How do you grip a surface where oily and aromatic side chains lie among charged ones? Covering the first kind sheds water, which is favorable, while covering the second can be costly unless the binder supplies a partner. That is the problem posed by our target, a transferase family hexapeptide repeat protein from Bogoriellaceae.

Here is the target: MRRKKNYIEFDDDNGVTRRYYRHPNGGGLVEASATVDPEAYVSPNAYIDPGARVHARAVIGAGAWIDRDAQIGPGARIGDRAHVGASAIVSPRAVIGKRATIGAQARIGERVEVIADDVVPEGFTIEVQDGDNPARSVRQRVGADASRAA

And here is the starting design, a 94-residue minibinder: ENLENYSAEELEKSILEHFKGKNYKEVKKHLEYLVKALKKLPDSDSIDVKMKIKNARVMVGMMSNVIKKIESGEGKEEGEKEHEEVKKFFLATQ

The two are predicted to dock like this:
Amino acid sequence: MRRKKNYIEFDDDNGVTRRYYRHPNGGGLVEASATVDPEAYVSPNAYIDPGARVHARAVIGAGAWIDRDAQIGPGARIGDRAHVGASAIVSPRAVIGKRATIGAQARIGERVEVIADDVVPEGFTIEVQDGDNPARSVRQRVGADASRAA
Amino acid sequence: ENLENYSAEELEKSILEHFKGKNYKEVKKHLEYLVKALKKLPDSDSIDVKMKIKNARVMVGMMSNVIKKIESGEGKEEGEKEHEEVKKFFLATQ
């Protein structure tokens, strides 16, 4: 990181001053401690928060919020205005629908599709039940407290 | 013009319009009321509310920073570039 003068500073909700930089591919805002692959696309009005990791060829939609320490796997697509909660893991090529909410620490499996407006509870793991059909979207709980999903 | 009665959303809209016109005196005035409105908000488990609060806090910080650079004279050119970036950011979120 040579010269980083083109940033915008503001205090977060804990009073900590944070620096956000525009991502070259798409222009979205990336906090200084986050790691975003140059080949990832981040829409201009998306936020990538502290510690988040966004891998190659991921696509972050307009107005999406990738919360602190969340991980977005290679080729994953995050829909417009979706929220990926703190420390959540979105596996490669998963598709998160528009305005969907992925709860904190939730894990979305490879090629899983979370439909628009859906809410995946905190701590849940969603995987494809039938792994030989990668185009099929299945909301499954594995190793999580199923009573919190209803 | 009774800004005390404006909701955070009403203030954000007004702020963006004044910011687009570079009416920084009004932006600073409205930002003060937005800060007060944000302090009144209770904690919420609603993600929609959390996202609105996040956007509002970002607006306060970004616009305050731009205005500070422009008004101080030092960094004015950088502040003018940031004005366009900040304007673009919030227009895209509407």

None of these binders has been made or tested; every structure and binding effect is a prediction.

At the outset, the binder's third helix lies across the target's F10, Y47 and W65, while its fourth helix reaches the target's R22, L29 and N45. This design is the current lead, and each candidate is built from whichever design holds that place.

We begin with K50W, M51N and E78W against the current lead: a large predicted advantage to the lead. On helix 3, the binder's M51 rests against the target's W65 and K50 grazes it, while E78 on helix 4 skims the target's K5 and N6. The variant cannot be placed reliably. Added bulk or the loss of an oily contact could be responsible, but we cannot separate them.

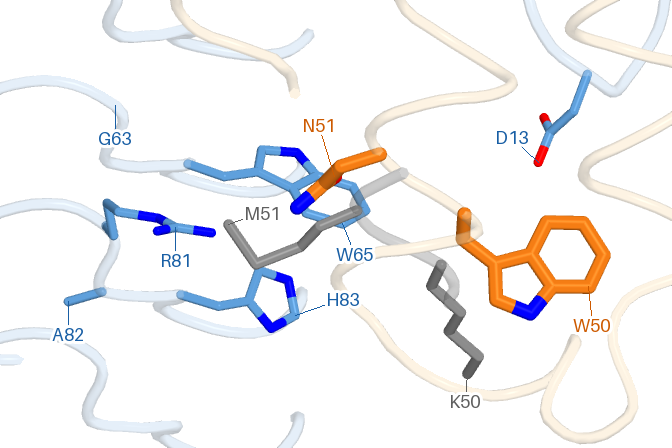
K50W and M51N are laid onto the earlier pose near the target's W65, R81 and H83, with old side chains gray, new ones orange and target residues blue. The close-ups each come from a single predicted structure, whose polar contacts are dashed; the text follows the consensus of the predictions, so the two can differ.

With the current lead as baseline, G61L sharply lowers predicted affinity. The binder's G61, on helix 3, sits just against the target's E9 and F10, and with leucine there no dependable binding mode emerges. Glycine has no side chain, so it probably lets the helix approach more closely than leucine can.

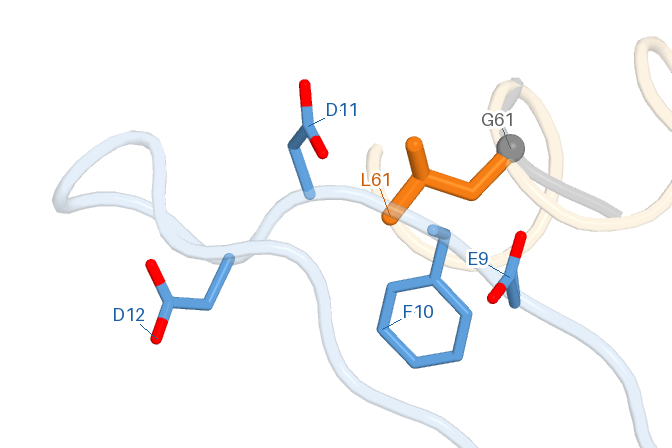
G61L is laid onto the earlier pose beside the target's E9, F10 and D11.

Here's the takeaway for K50W, F89I and A92N: modelled binding deteriorates badly. On helix 4, the binder's F89 lies against the target's L29, P44, N45 and Y47, and A92 makes a backbone hydrogen bond with that N45. The variant's placement is uncertain. K50W has now appeared in two such candidates, though never alone, so it is only a suspect.

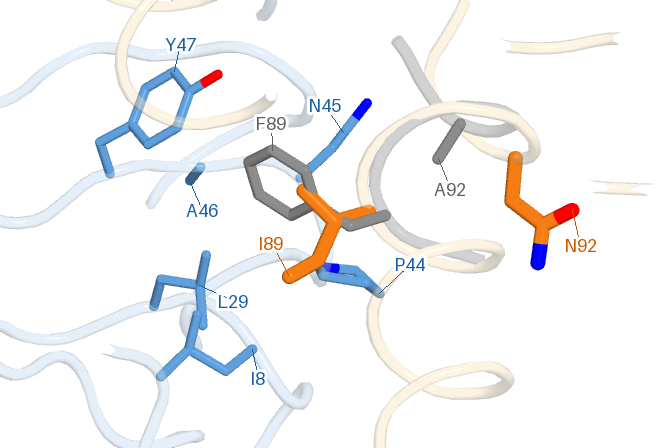
F89I and A92N are laid onto the earlier pose near the target's L29, P44, N45 and Y47.

The variant with V58F, F89E and T93L is expected to gain a great deal of affinity, and it becomes the current lead. On helix 3, the binder's new F58 keeps valine's contacts with the target's F10 and Y47 and extends to Y20 and L29. Helix 4 lets go somewhat: E89 only brushes the target's P44 and N45, and L93 has no lasting partner. Meanwhile the binder's R57 settles against the target's F10, and the binder's N65 hydrogen-bonds to the backbone of the target's Y7. It is tempting to credit the bigger ring, but three mutations arrived together.

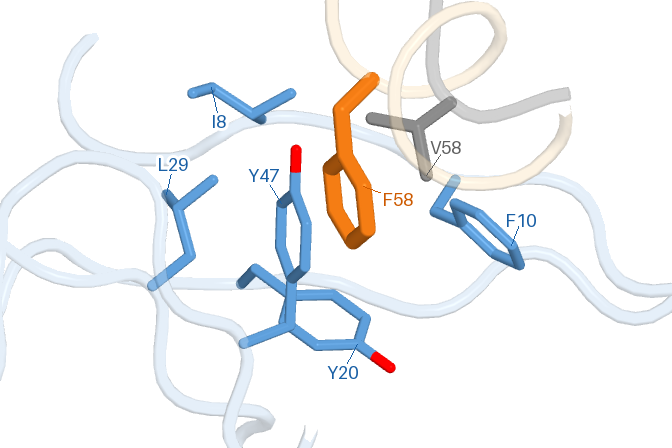
V58F is shown among the target's F10, Y20, L29 and Y47.

Next, M51I, R57N and E89R against the current lead: the predicted advantage goes to the lead. The binder's I51 still meets the target's W65, and R89 makes only glancing contacts. But N57 loses arginine's salt bridge to the target's D13 and most of its contact with F10. The binder shifts, also losing its hydrogen bond to the target's Y7. A shorter, neutral residue at 57 is a plausible cause, though not an isolated one.

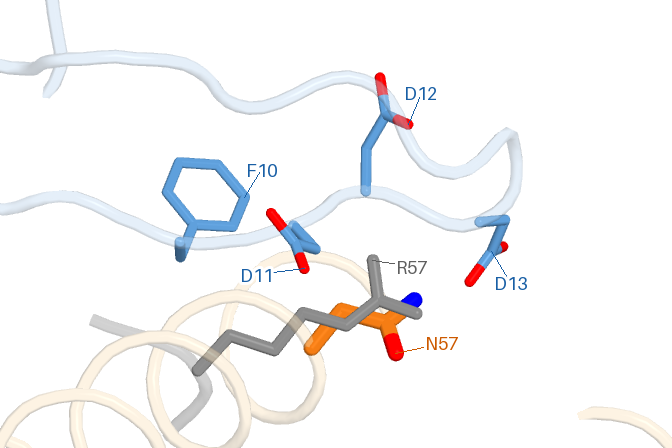
R57N is shown beside the target's F10 and D13.

Relative to the current lead, N55D raises predicted affinity, and we carry it forward. Asparagine at this helix 3 position hydrogen-bonds to the target's Y47. Aspartate keeps that bond and adds a salt bridge to the target's R81. The two side chains are nearly the same shape, so the benefit most likely comes from the charge.

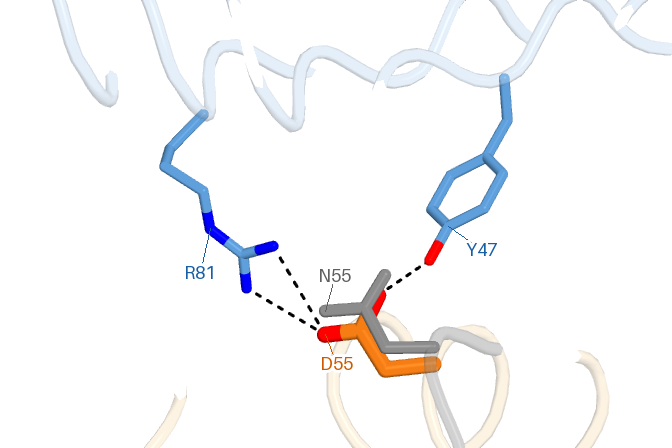
N55D is shown with the target's Y47 and R81.

The takeaway for K39F, D55E and F58E is that computed binding becomes much weaker. No trustworthy complex emerges, so we reason from the lead. The mutations remove a salt bridge from the binder's K39, on helix 2, to the target's D13, lengthen the acid facing the target's R81, and put a charge against the oily patch around the target's F10. Any of these could hurt.

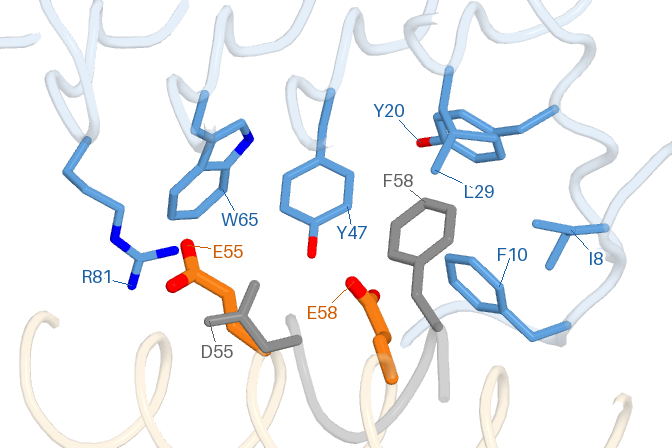
F58E and D55E are laid onto the earlier pose near the target's F10, Y47 and R81.

The F58M variant should, by prediction, keep about the same affinity, so the lead retains F58. Methionine covers the target's F10, Y20, L29 and Y47, missing only I8, and the binder's K54 gains a hydrogen bond to the target's Y20. Apparently this patch does not require an aromatic partner.

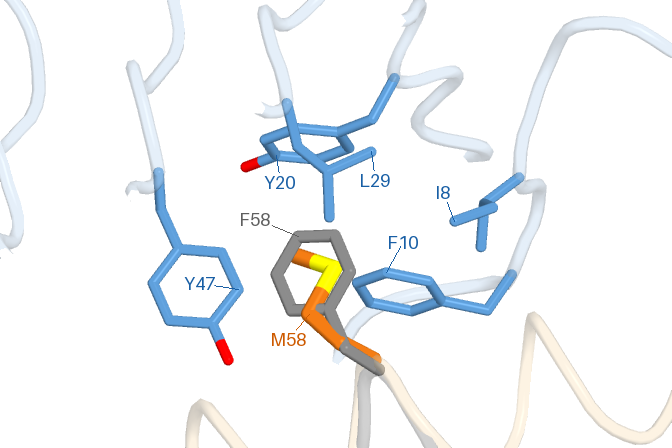
F58M is shown among the target's I8, F10, Y20, L29 and Y47.

Now R57Y against the current lead: a wide predicted margin for the lead. Arginine lays its chain along the target's F10 and pairs its charge with D13, whereas tyrosine merely brushes D13. The binder's K39 also loses its salt bridge, and its N65 loses the bond to the target's Y7. This suggests that R57 helps seat the binder as a whole.

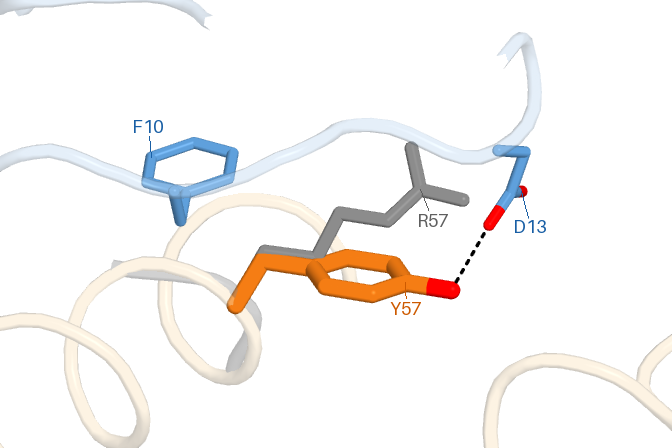
R57Y is shown beside the target's F10 and D13.

Taking the current lead as baseline, K39E, I47P and D55N greatly lower expected affinity. The binder's E39 offers an acid where lysine paired with the target's D13. Its P47, a residue that tends to disrupt helices, leaves the target's H83 and just grazes T101. Its N55 keeps the hydrogen bond to the target's Y47 but gives up R81. We have already seen that asparagine is less favored there; the shares of the other mutations are unknown.

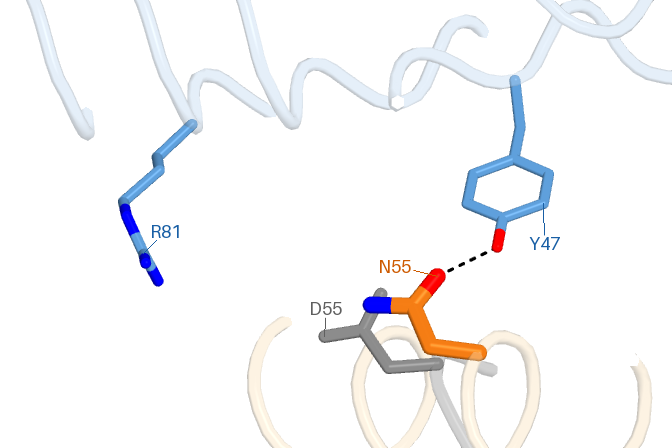
D55N is shown with the target's Y47 and R81.

For K54L, the takeaway is that modelled binding deteriorates. Lysine on helix 3 runs along the target's Y47 and W65 and ends in a salt bridge with D49. Leucine preserves the aromatic contacts, so the missing charge pair is the likely cost.

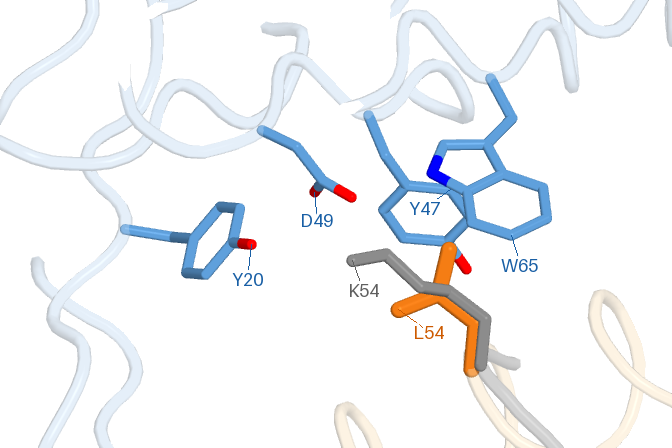
K54L is shown with the target's Y47, D49 and W65.

The N65L variant is predicted to lose much of its affinity. The binder's N65, farther along helix 3, hydrogen-bonds to the backbone of the target's Y7, while leucine only skims that residue. An exposed backbone group calls for a polar partner, which presumably explains why similar size is not enough.

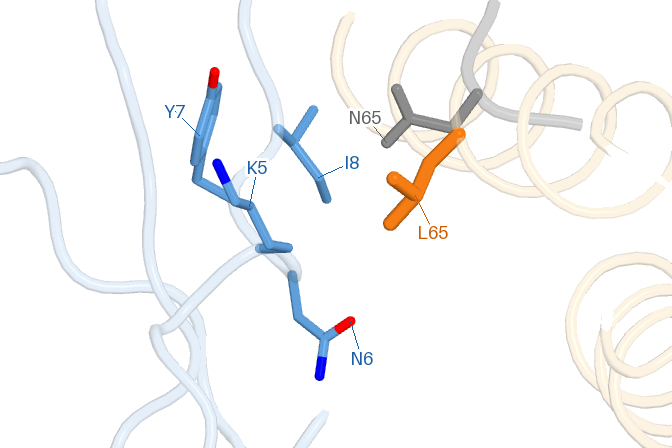
N65L is shown beside the target's N6, Y7 and I8.

Set D55V against the current lead, and the prediction strongly favors the lead. Valine can form neither the hydrogen bond to the target's Y47 nor the salt bridge to R81, and the binder's M51 loses touch with R81 as well. The pattern fits a site that wants a hydrogen-bonding group, preferably a charged one.

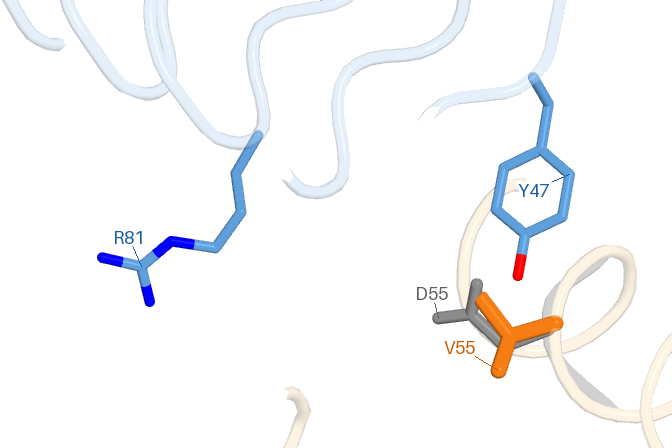
D55V is shown with the target's Y47 and R81.

From the baseline of the current lead, F58V raises predicted affinity, and this variant takes over. Valine, the residue we started with, touches only the target's F10 and Y47, giving up I8, Y20 and L29. The binder's K54 gains a hydrogen bond to the target's Y20, but it did so with methionine too, without benefit. The contacts therefore don't fully explain this result; perhaps a compact side chain lets the helix sit better. The earlier triple mutation probably owed its gain to something other than phenylalanine.

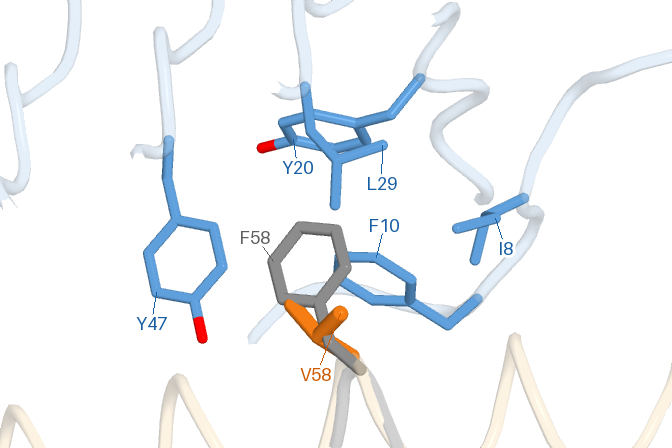
F58V is shown among the target's I8, F10, Y20, L29 and Y47.

Here's the takeaway for G61L in this new setting: computed binding falls steeply. The binder's glycine lies close to the target's I8, E9 and F10, and leucine again leaves no credible complex. The repeat supports the idea that there is little room here.

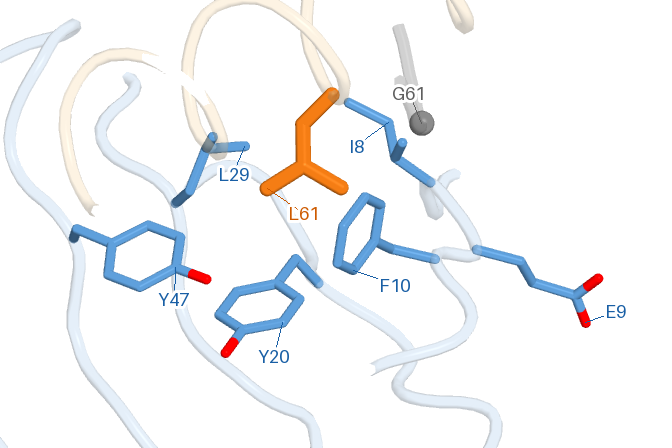
G61L is shown near the target's I8, E9 and F10.

The L93T variant is expected to keep roughly the current lead's affinity, and L93 stays. Leucine on helix 4 only grazes the target's R81, and threonine finds no consistent partner. With valine restored at 58 and position 93 seemingly indifferent, F89E is the likeliest source of that earlier gain, although it is never tried alone.

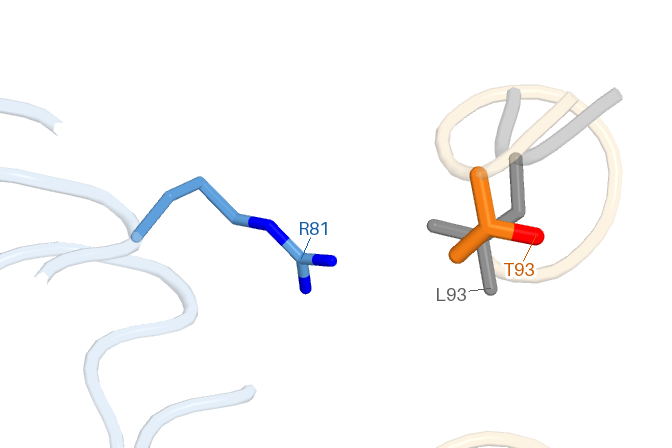
L93T is shown near the target's R81.

And D45N against the current lead: a predicted tie, so the lead is unchanged. The binder's residue 45 lies in a loop, and neither side chain makes sustained contact with the target, which is presumably why its charge matters little.

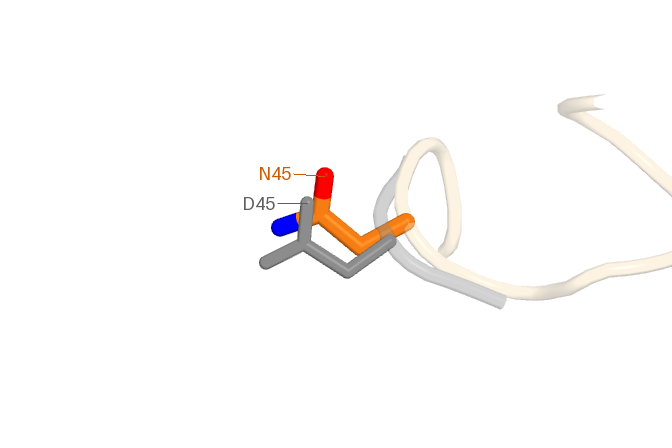
D45N is shown with no target residue close enough to draw.

The best design overall thus carries N55D, F89E and T93L. It is predicted to bind far better than the start, and its modelled interface is a confident one.

Its sequence is: ENLENYSAEELEKSILEHFKGKNYKEVKKHLEYLVKALKKLPDSDSIDVKMKIKDARVMVGMMSNVIKKIESGEGKEEGEKEHEEVKKEFLALQ

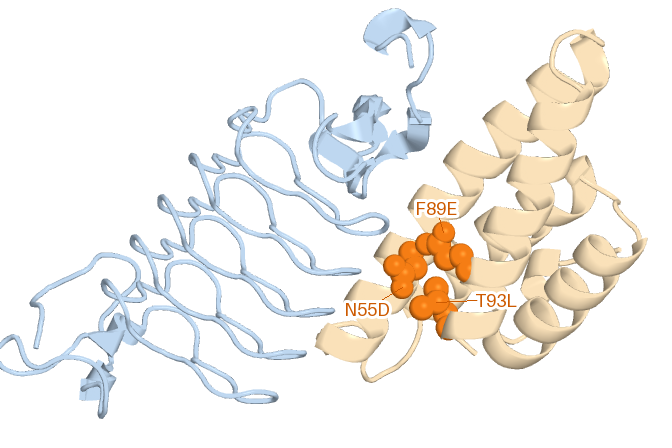
The whole final complex shows the target in pale blue and the binder in pale orange, with side chains that differ from the start as orange spheres.

So what does this target want? The predictions favor an interface carried by the binder's helix 3, with oily contacts flanked by matched polar groups. They favor a compact valine at 58 against the target's F10 and Y47, and glycine at 61. The best design also retains nonpolar I47, M51 and M62, which meet the target's H83, W65 and I8, respectively.

Around these, the predictions favor lysine at 54 for the target's D49, aspartate at 55 for its Y47 and R81, arginine at 57 for its D13 and F10, and asparagine at 65 for its Y7 backbone. The binder's K39 also pairs with the target's D13, though its worth is never tested separately. Helix 4 seems not to need an aromatic contact at 89, and binder positions 45 and 93 tolerate the swaps tried. What the predictions discourage is crowding position 61, trading those polar partners for oily or aromatic side chains, and assuming that a residue which touches more of the target must bind it better.